# Side-chain swaps in a minibinder for thioredoxin disulfide isomerase

The target is a thioredoxin disulfide isomerase from Flavobacteriaceae.

Target sequence: MCMKPKFLMLLFFLPLGLMAQDWEQDYQKVVQRASQENKLILLVFSGSDWCAPCIKLERTIWQSEEFQNHANANYVLYRADFPRKKANRLPNPILNQNKALAERFNTNGLFPLVILMRADETVLGQTGYKKLDPNAYIDHLNSFLIK

Starting binder: FFDYLKKEFPKANNFKDTKKLIRKIFKFIDNMEVLSMKEHEFLQDMVTKLLKKLKKNADSEEEKELVEEILDLLEESGGFGNVEEMMEELDEL

Structure prediction before any mutation:
């Protein structure tokens, strides 16, 4: 009956969420982190509950192990989401921040829109959903770094 | 395709032709890589109108209920988040 402490330590090492996506909740932190960590910004405009290509992009690319590993090393991630269901409504400060970002970076109102930027918000390239495997999609994003 | 839909909408006047047009819209949405909010709103309005036509032209109460379930899926998601499910339900008609 004296094995409980070691069993509790084993449970403590089962954080199944370690590979969960690390999307920032506050865009000002995104810019600050990108500068401090010398990373790029990946800004994604999405309609998480209505936009079919956005949902495919989430399911096939963002949730992939290949993308999560690449993004953890290279990007600070922000999703500017625009849900339509009342149950999925974002708090007003988040909605207003996402609207302000769309006024700056998504003037044509495209969904999904995926923007790769420097920490100073210089746009390097933009794309949408592509029917590619994760490594090919990562190569597509990296092509924006080539002059 | 949007010009195509504008031309075909008034021609869809029976259950079979209306169902075919709805299915074409769902396939188009399922294959989209990007859309604007305006394009989404147009497609949602068009599909809503076509589903109401389809319900009006349904032969049985069971068909009317199934069409209403598709309308509920469209409204519940705020759009086409459930387009694969809506296509499966449509194919049961």
């Amino acid at each position: 009956m004296c094995m409980k402490p070691k069993f509790l330590m084993l449970l403590f090492f089962l954080p199944l969420g370690l590979m969960a996506q690390d999307w920032e909740q506050d865009y000002q932190k995104v810019v600050q982190r990108a500068s401090q960590e010398n990373k790029l910004i990946l800004l994604v405009f999405s309609g998480s509950d209505w936009c079919a290509p956005c949902i495919k992009l989430e399911r096939t690319i963002w949730q992939s192990e290949e993308f999560q590993n690449h993004a953890n090393a290279n990007y600070v991630l922000y999703r500017a989401d625009f849900p339509r269901k009342k149950a999925n409504r974002l708090p007003n400060p988040i909605l207003n921040q996402n609207k302000a970002l769309a006024e700056r970076f998504n003037t044509n109102g495209l969904f999904p829109l995926v923007i790769l930027m420097r920490a100073d918000e210089t746009v390097l390239g933009q794309t949408g959903y592509k029917k590619l495997d994760p490594n090919a999609y990562i190569d597509h994003l990296n092509s924006f770094l080539i002059k | 395709f949007f010009d195509y839909l504008k031309k075909e909408f008034p021609k869809a006047n029976n259950f079979k032709d209306t169902k075919k047009l709805i299915r074409k819209i769902f396939k188009f949405i399922d294959n989209m890589e990007v859309l604007s909010m305006k394009e989404h709103e147009f497609l949602q309005d068009m599909v809503t109108k076509l589903l109401k036509k389809l319900k009006k032209n349904a032969d049985s109460e069971e068909e009317k209920e199934l069409v209403e379930e598709i309308l509920d899926l469209l409204e519940e998601s705020g759009g086409f988040g459930n387009v694969e499910e809506m296509m499966e339900e449509l194919d049961e008609l």

All structures and binding effects here are computed, and none has been tested by experiment.

## E63->K + L66->Q

Q: What happens to binding if we go with E63->K + L66->Q?

A: Nothing really; predicted binding is roughly unchanged. Neither position, both in the binder's helix 4, steadily contacts the target before or after. The starting design remains the template, the best design so far, on which the next mutant is built.

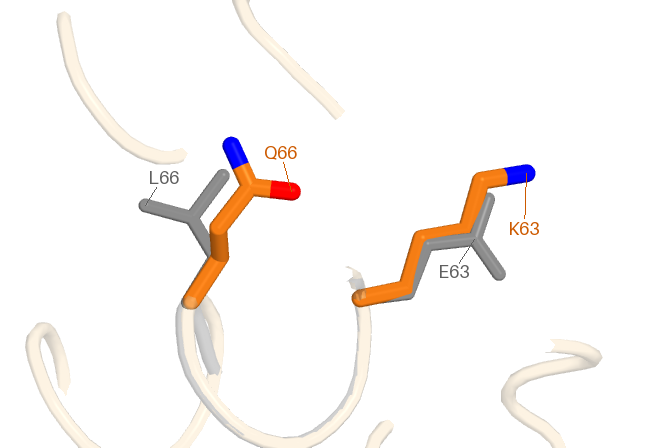
E63->K + L66->Q, with old side chains gray and new ones orange; target residues, blue in close-ups, are too distant to appear. Dashes in these pictures mark polar contacts in a single prediction; the text goes by what most predictions agree on, which may be fewer bonds.

## E33->R + H40->E

Q: Compared with the template, does E33->R + H40->E improve binding?

A: No, predicted binding declines. In the template, binder loop residue E33 forms a salt bridge with target K130, and H40 in helix 3 rests against target W50. Arginine might repel that lysine, but the mutant cannot be placed reliably, and neither swap can be blamed alone.

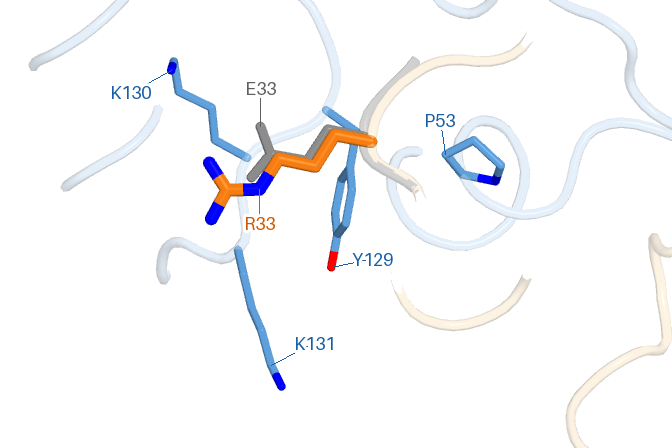
E33->R with target P53, Y129, K130 and K131.

## M37->Y

Q: Is binding diminished in the M37->Y mutant?

A: No, it is predicted to be enhanced. In binder helix 3, methionine lies against target W50 alone. Tyrosine reaches both target W50 and F111, and its backbone hydrogen-bonds to that of target G109. Binder H40 also gains target C51, while binder L35 loses target W50 and P53. A flat ring probably suits this aromatic patch better than a flexible chain. This mutant becomes the template.

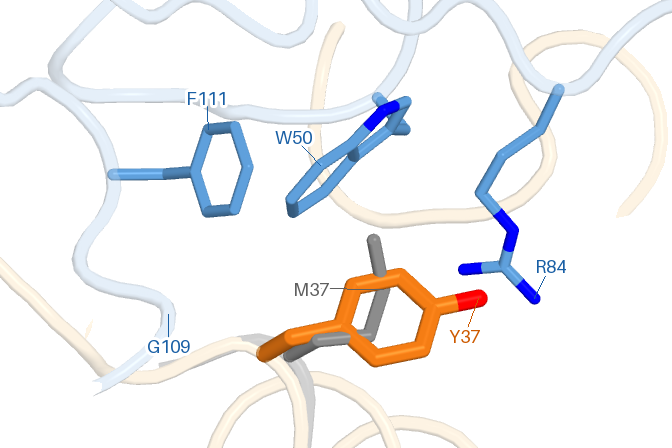
M37->Y with target W50, R84, G109 and F111.

## E33->N

Q: How does E33->N change binding?

A: It erodes predicted binding. The binder's glutamate pairs backbones with target Y129, leans on that residue and target K130, and forms a salt bridge with the lysine. Asparagine, shorter and neutral, keeps only the packing against Y129.

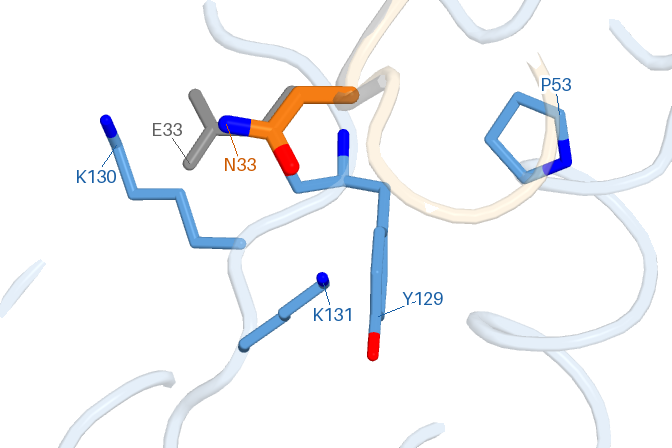
E33->N with target P53, Y129, K130 and K131.

## E33->V

Q: Does the E33->V mutant bind less or more avidly than the template?

A: Far less avidly, by prediction. Valine also keeps only the packing against target Y129, and the disturbance spreads: binder Y37 loses its bond to target G109 and binder H40 leaves target C51, although binder L35 gains packing. Branching close to the backbone may shift the whole loop.

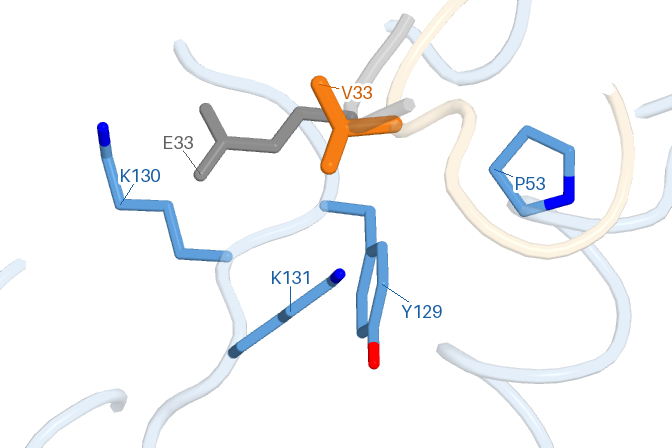
E33->V with target P53, Y129, K130 and K131.

## E33->W + E84->Y

Q: What happens if we go with E33->W + E84->Y?

A: Predicted binding gets much weaker. Tryptophan cannot supply the charge that pairs with target K130, while binder E84, in helix 5, only grazes target K56 in the template. With no trustworthy model of the mutant complex, the cause stays uncertain.

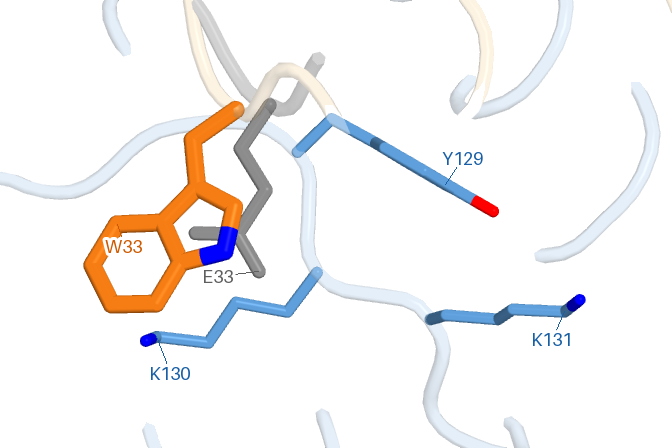
E33->W with target Y129, K130 and K131.

## M32->A + V34->Q

Q: Can you tell me whether M32->A + V34->Q improves on the template?

A: Yes, predicted binding improves. In the binder's loop, V34 sits against target L110 and F111. Glutamine instead meets target L110, P112 and G128, and hydrogen-bonds to the P112 backbone, which valine's side chain cannot do. Binder position 32 merely brushes target P53 and Y129 either way. The new bond is a plausible cause, but the swaps are not tested separately. Both enter the template.

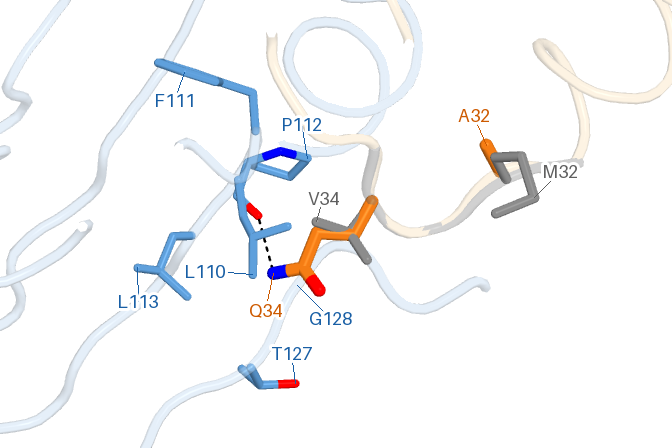
M32->A + V34->Q with target L110, F111, P112, L113, T127 and G128.

## I29->F + Y37->M

Q: Is binding diminished by I29->F + Y37->M?

A: Yes, greatly, in the prediction. Methionine keeps target W50 but gives up target R84, F111 and the bond to G109. Binder G81 also loses its backbone bond to W50. Binder position 29, in helix 2, stays at the fringe. This agrees with the earlier preference for a ring at 37, though F29 may share the blame.

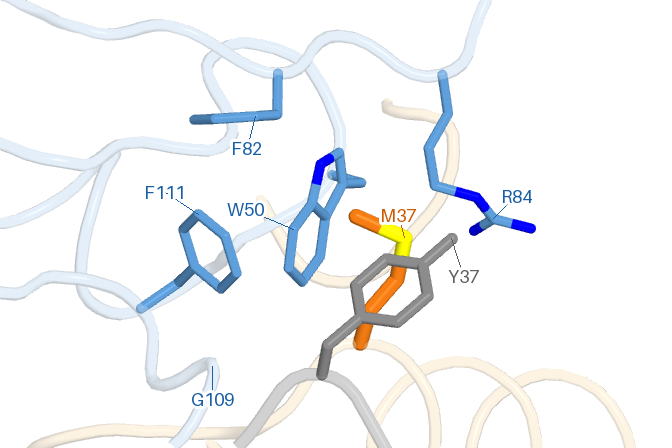
Y37->M with target W50, F82, R84, G109 and F111.

## Q34->S + E84->D

Q: Briefly, how does Q34->S + E84->D change binding?

A: It is expected to erode binding. Serine loses the hydrogen bond to target P112 and most of the surrounding packing. Aspartate loses the salt bridge that binder E84 now makes with target R59. Both replacements are polar but shorter, suggesting that reach matters at one or both sites.

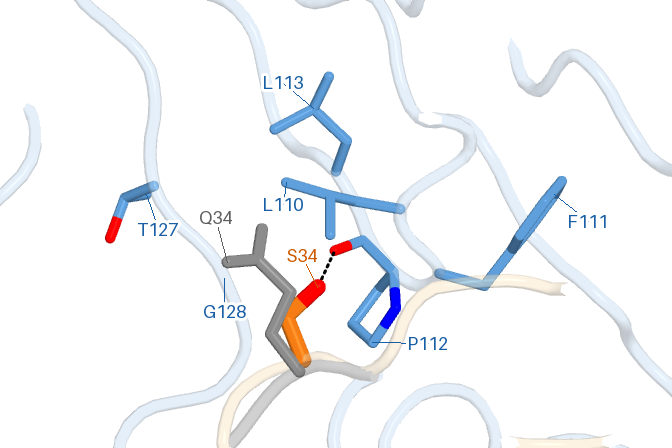
Q34->S with target L110, F111, P112, L113, T127 and G128.

## E33->A

Q: Would you say E33->A binds less or more avidly than the template?

A: Less avidly, as modelled. Alanine preserves the backbone bond to target Y129 but loses the packing and the salt bridge to target K130. Backbone pairing alone seems unable to replace what glutamate's side chain provides.

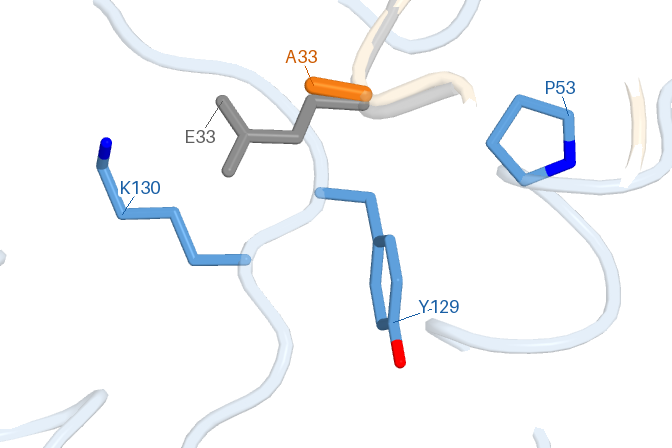
E33->A with target P53, Y129 and K130.

## Y37->F

Q: What happens to binding with Y37->F?

A: Very little; predicted binding is about the same. Phenylalanine retains target W50, F111 and the backbone bond to G109, losing only the packing against target R84. The ring therefore appears to matter more than the hydroxyl. The template keeps tyrosine.

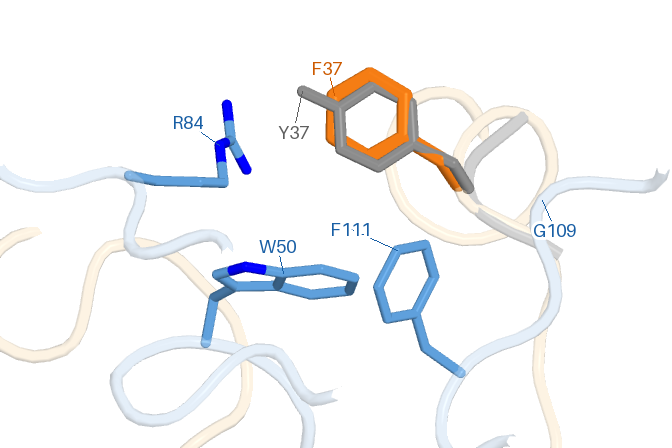
Y37->F with target W50, R84, G109 and F111.

## Q34->Y + L35->I

Q: Against the template, does Q34->Y + L35->I improve binding?

A: No, predicted binding declines sharply. Tyrosine lies against target L110, T127 and G128 without bonding to P112. Isoleucine keeps the backbone bond to target F111 and adds target P53, but binder Y37 loses its hold on F111. Added bulk or altered branching may distort the loop's fit.

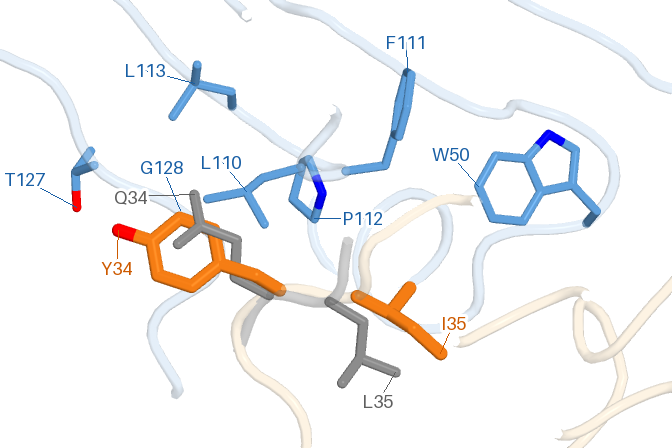
Q34->Y + L35->I with target W50, L110, F111, P112, L113, T127 and G128.

## F80->V

Q: Is binding diminished in the F80->V mutant?

A: Yes, a large loss is predicted. Binder F80, in the loop before helix 5, makes a backbone hydrogen bond with target W50. Valine loses it and only skims target W50 and A52. A side chain can influence a backbone bond, here perhaps by setting the loop's shape.

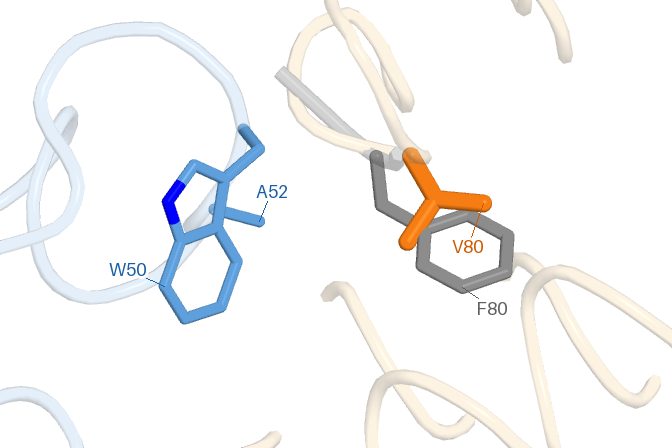
F80->V with target W50 and A52.

## V83->L

Q: In short, what does V83->L do to binding?

A: It boosts predicted binding. In binder helix 5, valine scarcely reaches target A52, whereas the longer leucine settles against it, probably filling space beside that small nonpolar side chain. Binder E41 also gains a salt bridge with target R84. This mutant becomes the template.

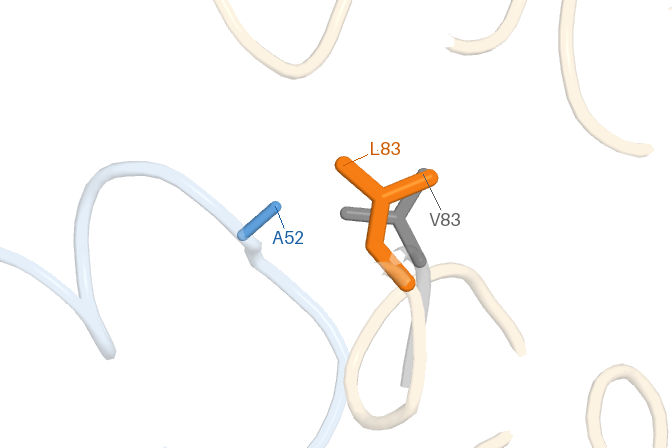
V83->L with target A52.

## F80->Y

Q: Does F80->Y bind less or more avidly than the template?

A: Less avidly, by prediction. The backbone bond to target W50 survives, and binder H40 gains a hydrogen bond to the backbone of target F111, but binder E41 loses its bridge to target R84. The contacts at position 80 itself do not explain the hydroxyl's cost.

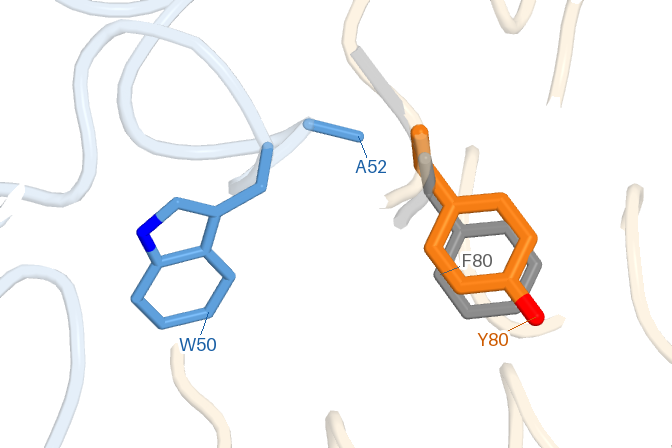
F80->Y with target W50 and A52.

## L35->R

Q: What happens if we choose L35->R?

A: Modelled binding gets weaker. This binder loop position keeps its backbone bond to target F111, yet binder E41 and Q44 both lose their links to target R84. A long, positive side chain may unsettle the neighbouring helix 3.

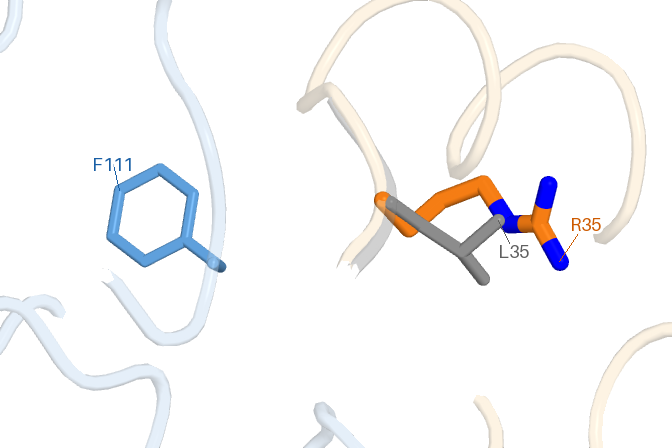
L35->R with target F111.

## E75->S

Q: Does E75->S improve binding over the template?

A: No, predicted binding is on a par. Neither residue at this site in binder helix 4 makes lasting contact with the target, and the template keeps glutamate.

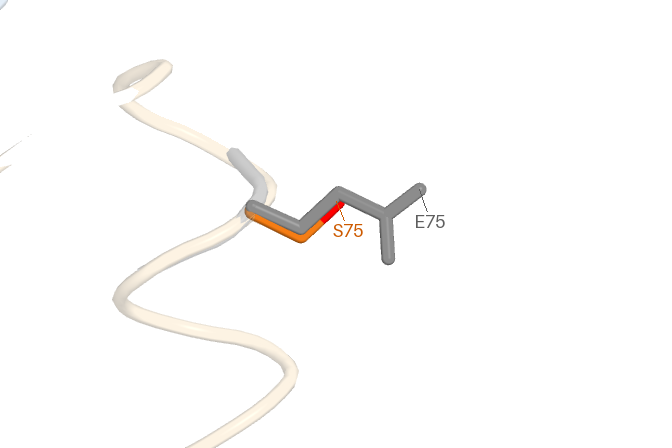
E75->S, with no target residue near enough to draw.

## G79->Q

Q: Is binding diminished by G79->Q?

A: Yes, severely, according to the prediction. The binder's loop glycine hardly meets target W50 and R84. Glutamine presses against W50, but binder Y37 loses target G109 and F111, and binder E41 loses target R84. A side chain here seems to crowd other contacts out of place.

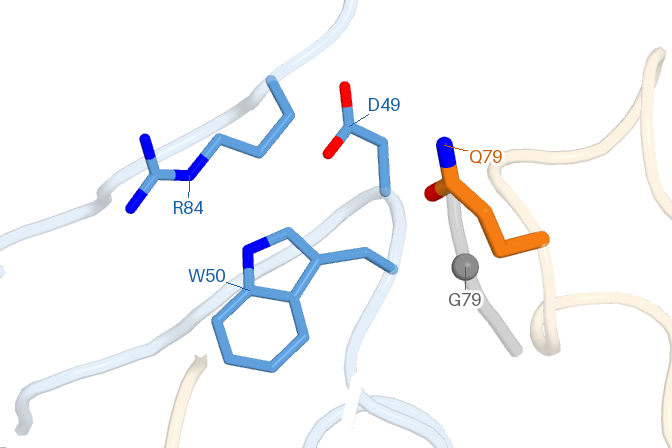
G79->Q with target D49, W50 and R84.

## A32->G + E84->L

Q: How does A32->G + E84->L change binding?

A: It greatly erodes predicted binding. Leucine forfeits the salt bridge with target R59. Glycine stays peripheral, but binder E33 and Q34 lose packing against target K130 and P112, respectively. The missing charge, a looser loop or both could be responsible.

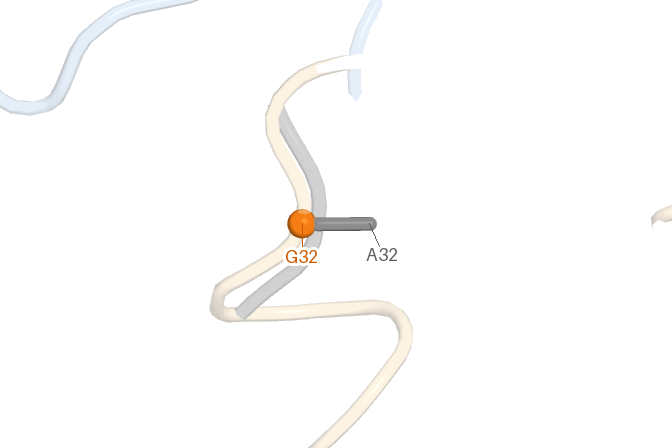
A32->G, with no target residue near enough to draw.

## What this target wants from a binder

The best design overall carries M32->A + V34->Q + M37->Y + V83->L and is predicted to bind far better than the start.

Final binder: FFDYLKKEFPKANNFKDTKKLIRKIFKFIDNAEQLSYKEHEFLQDMVTKLLKKLKKNADSEEEKELVEEILDLLEESGGFGNLEEMMEELDEL

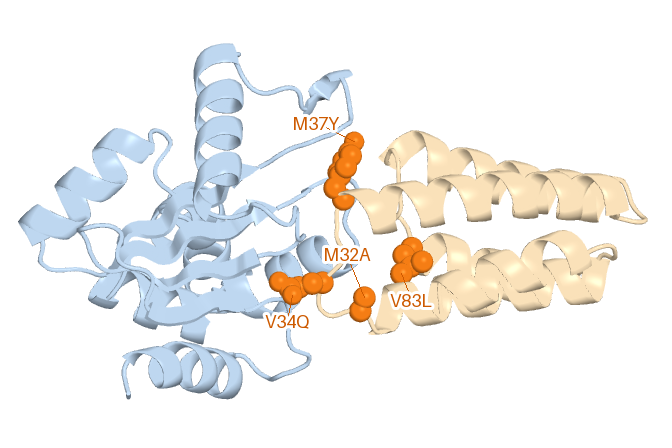
The final complex, with the target pale blue, the binder pale orange and side chains that differ from the start as orange spheres.

The predictions favor a binder loop that bonds to the target's backbone. It needs glutamate at 33 for target Y129 and K130, and prefers leucine at 35 beside target F111. Glutamine at 34, tested together with alanine at 32, reaches the backbone of target P112.

Around target W50, they favor an aromatic ring at binder position 37, either tyrosine or phenylalanine, along with glycine at 79 and phenylalanine at 80. Leucine at 83 suits target A52. Acidic binder residues D30, E41 and E84 pair with target K56, R84 and R59, respectively, though none is tested alone.

The predictions argue against replacing binder E33, putting arginine at 35, adding bulk at 79, or using valine or tyrosine at 80. The swaps in helix 4, away from the target, make little difference, and an added contact can come with weaker predicted binding when existing hydrogen bonds and salt bridges are lost.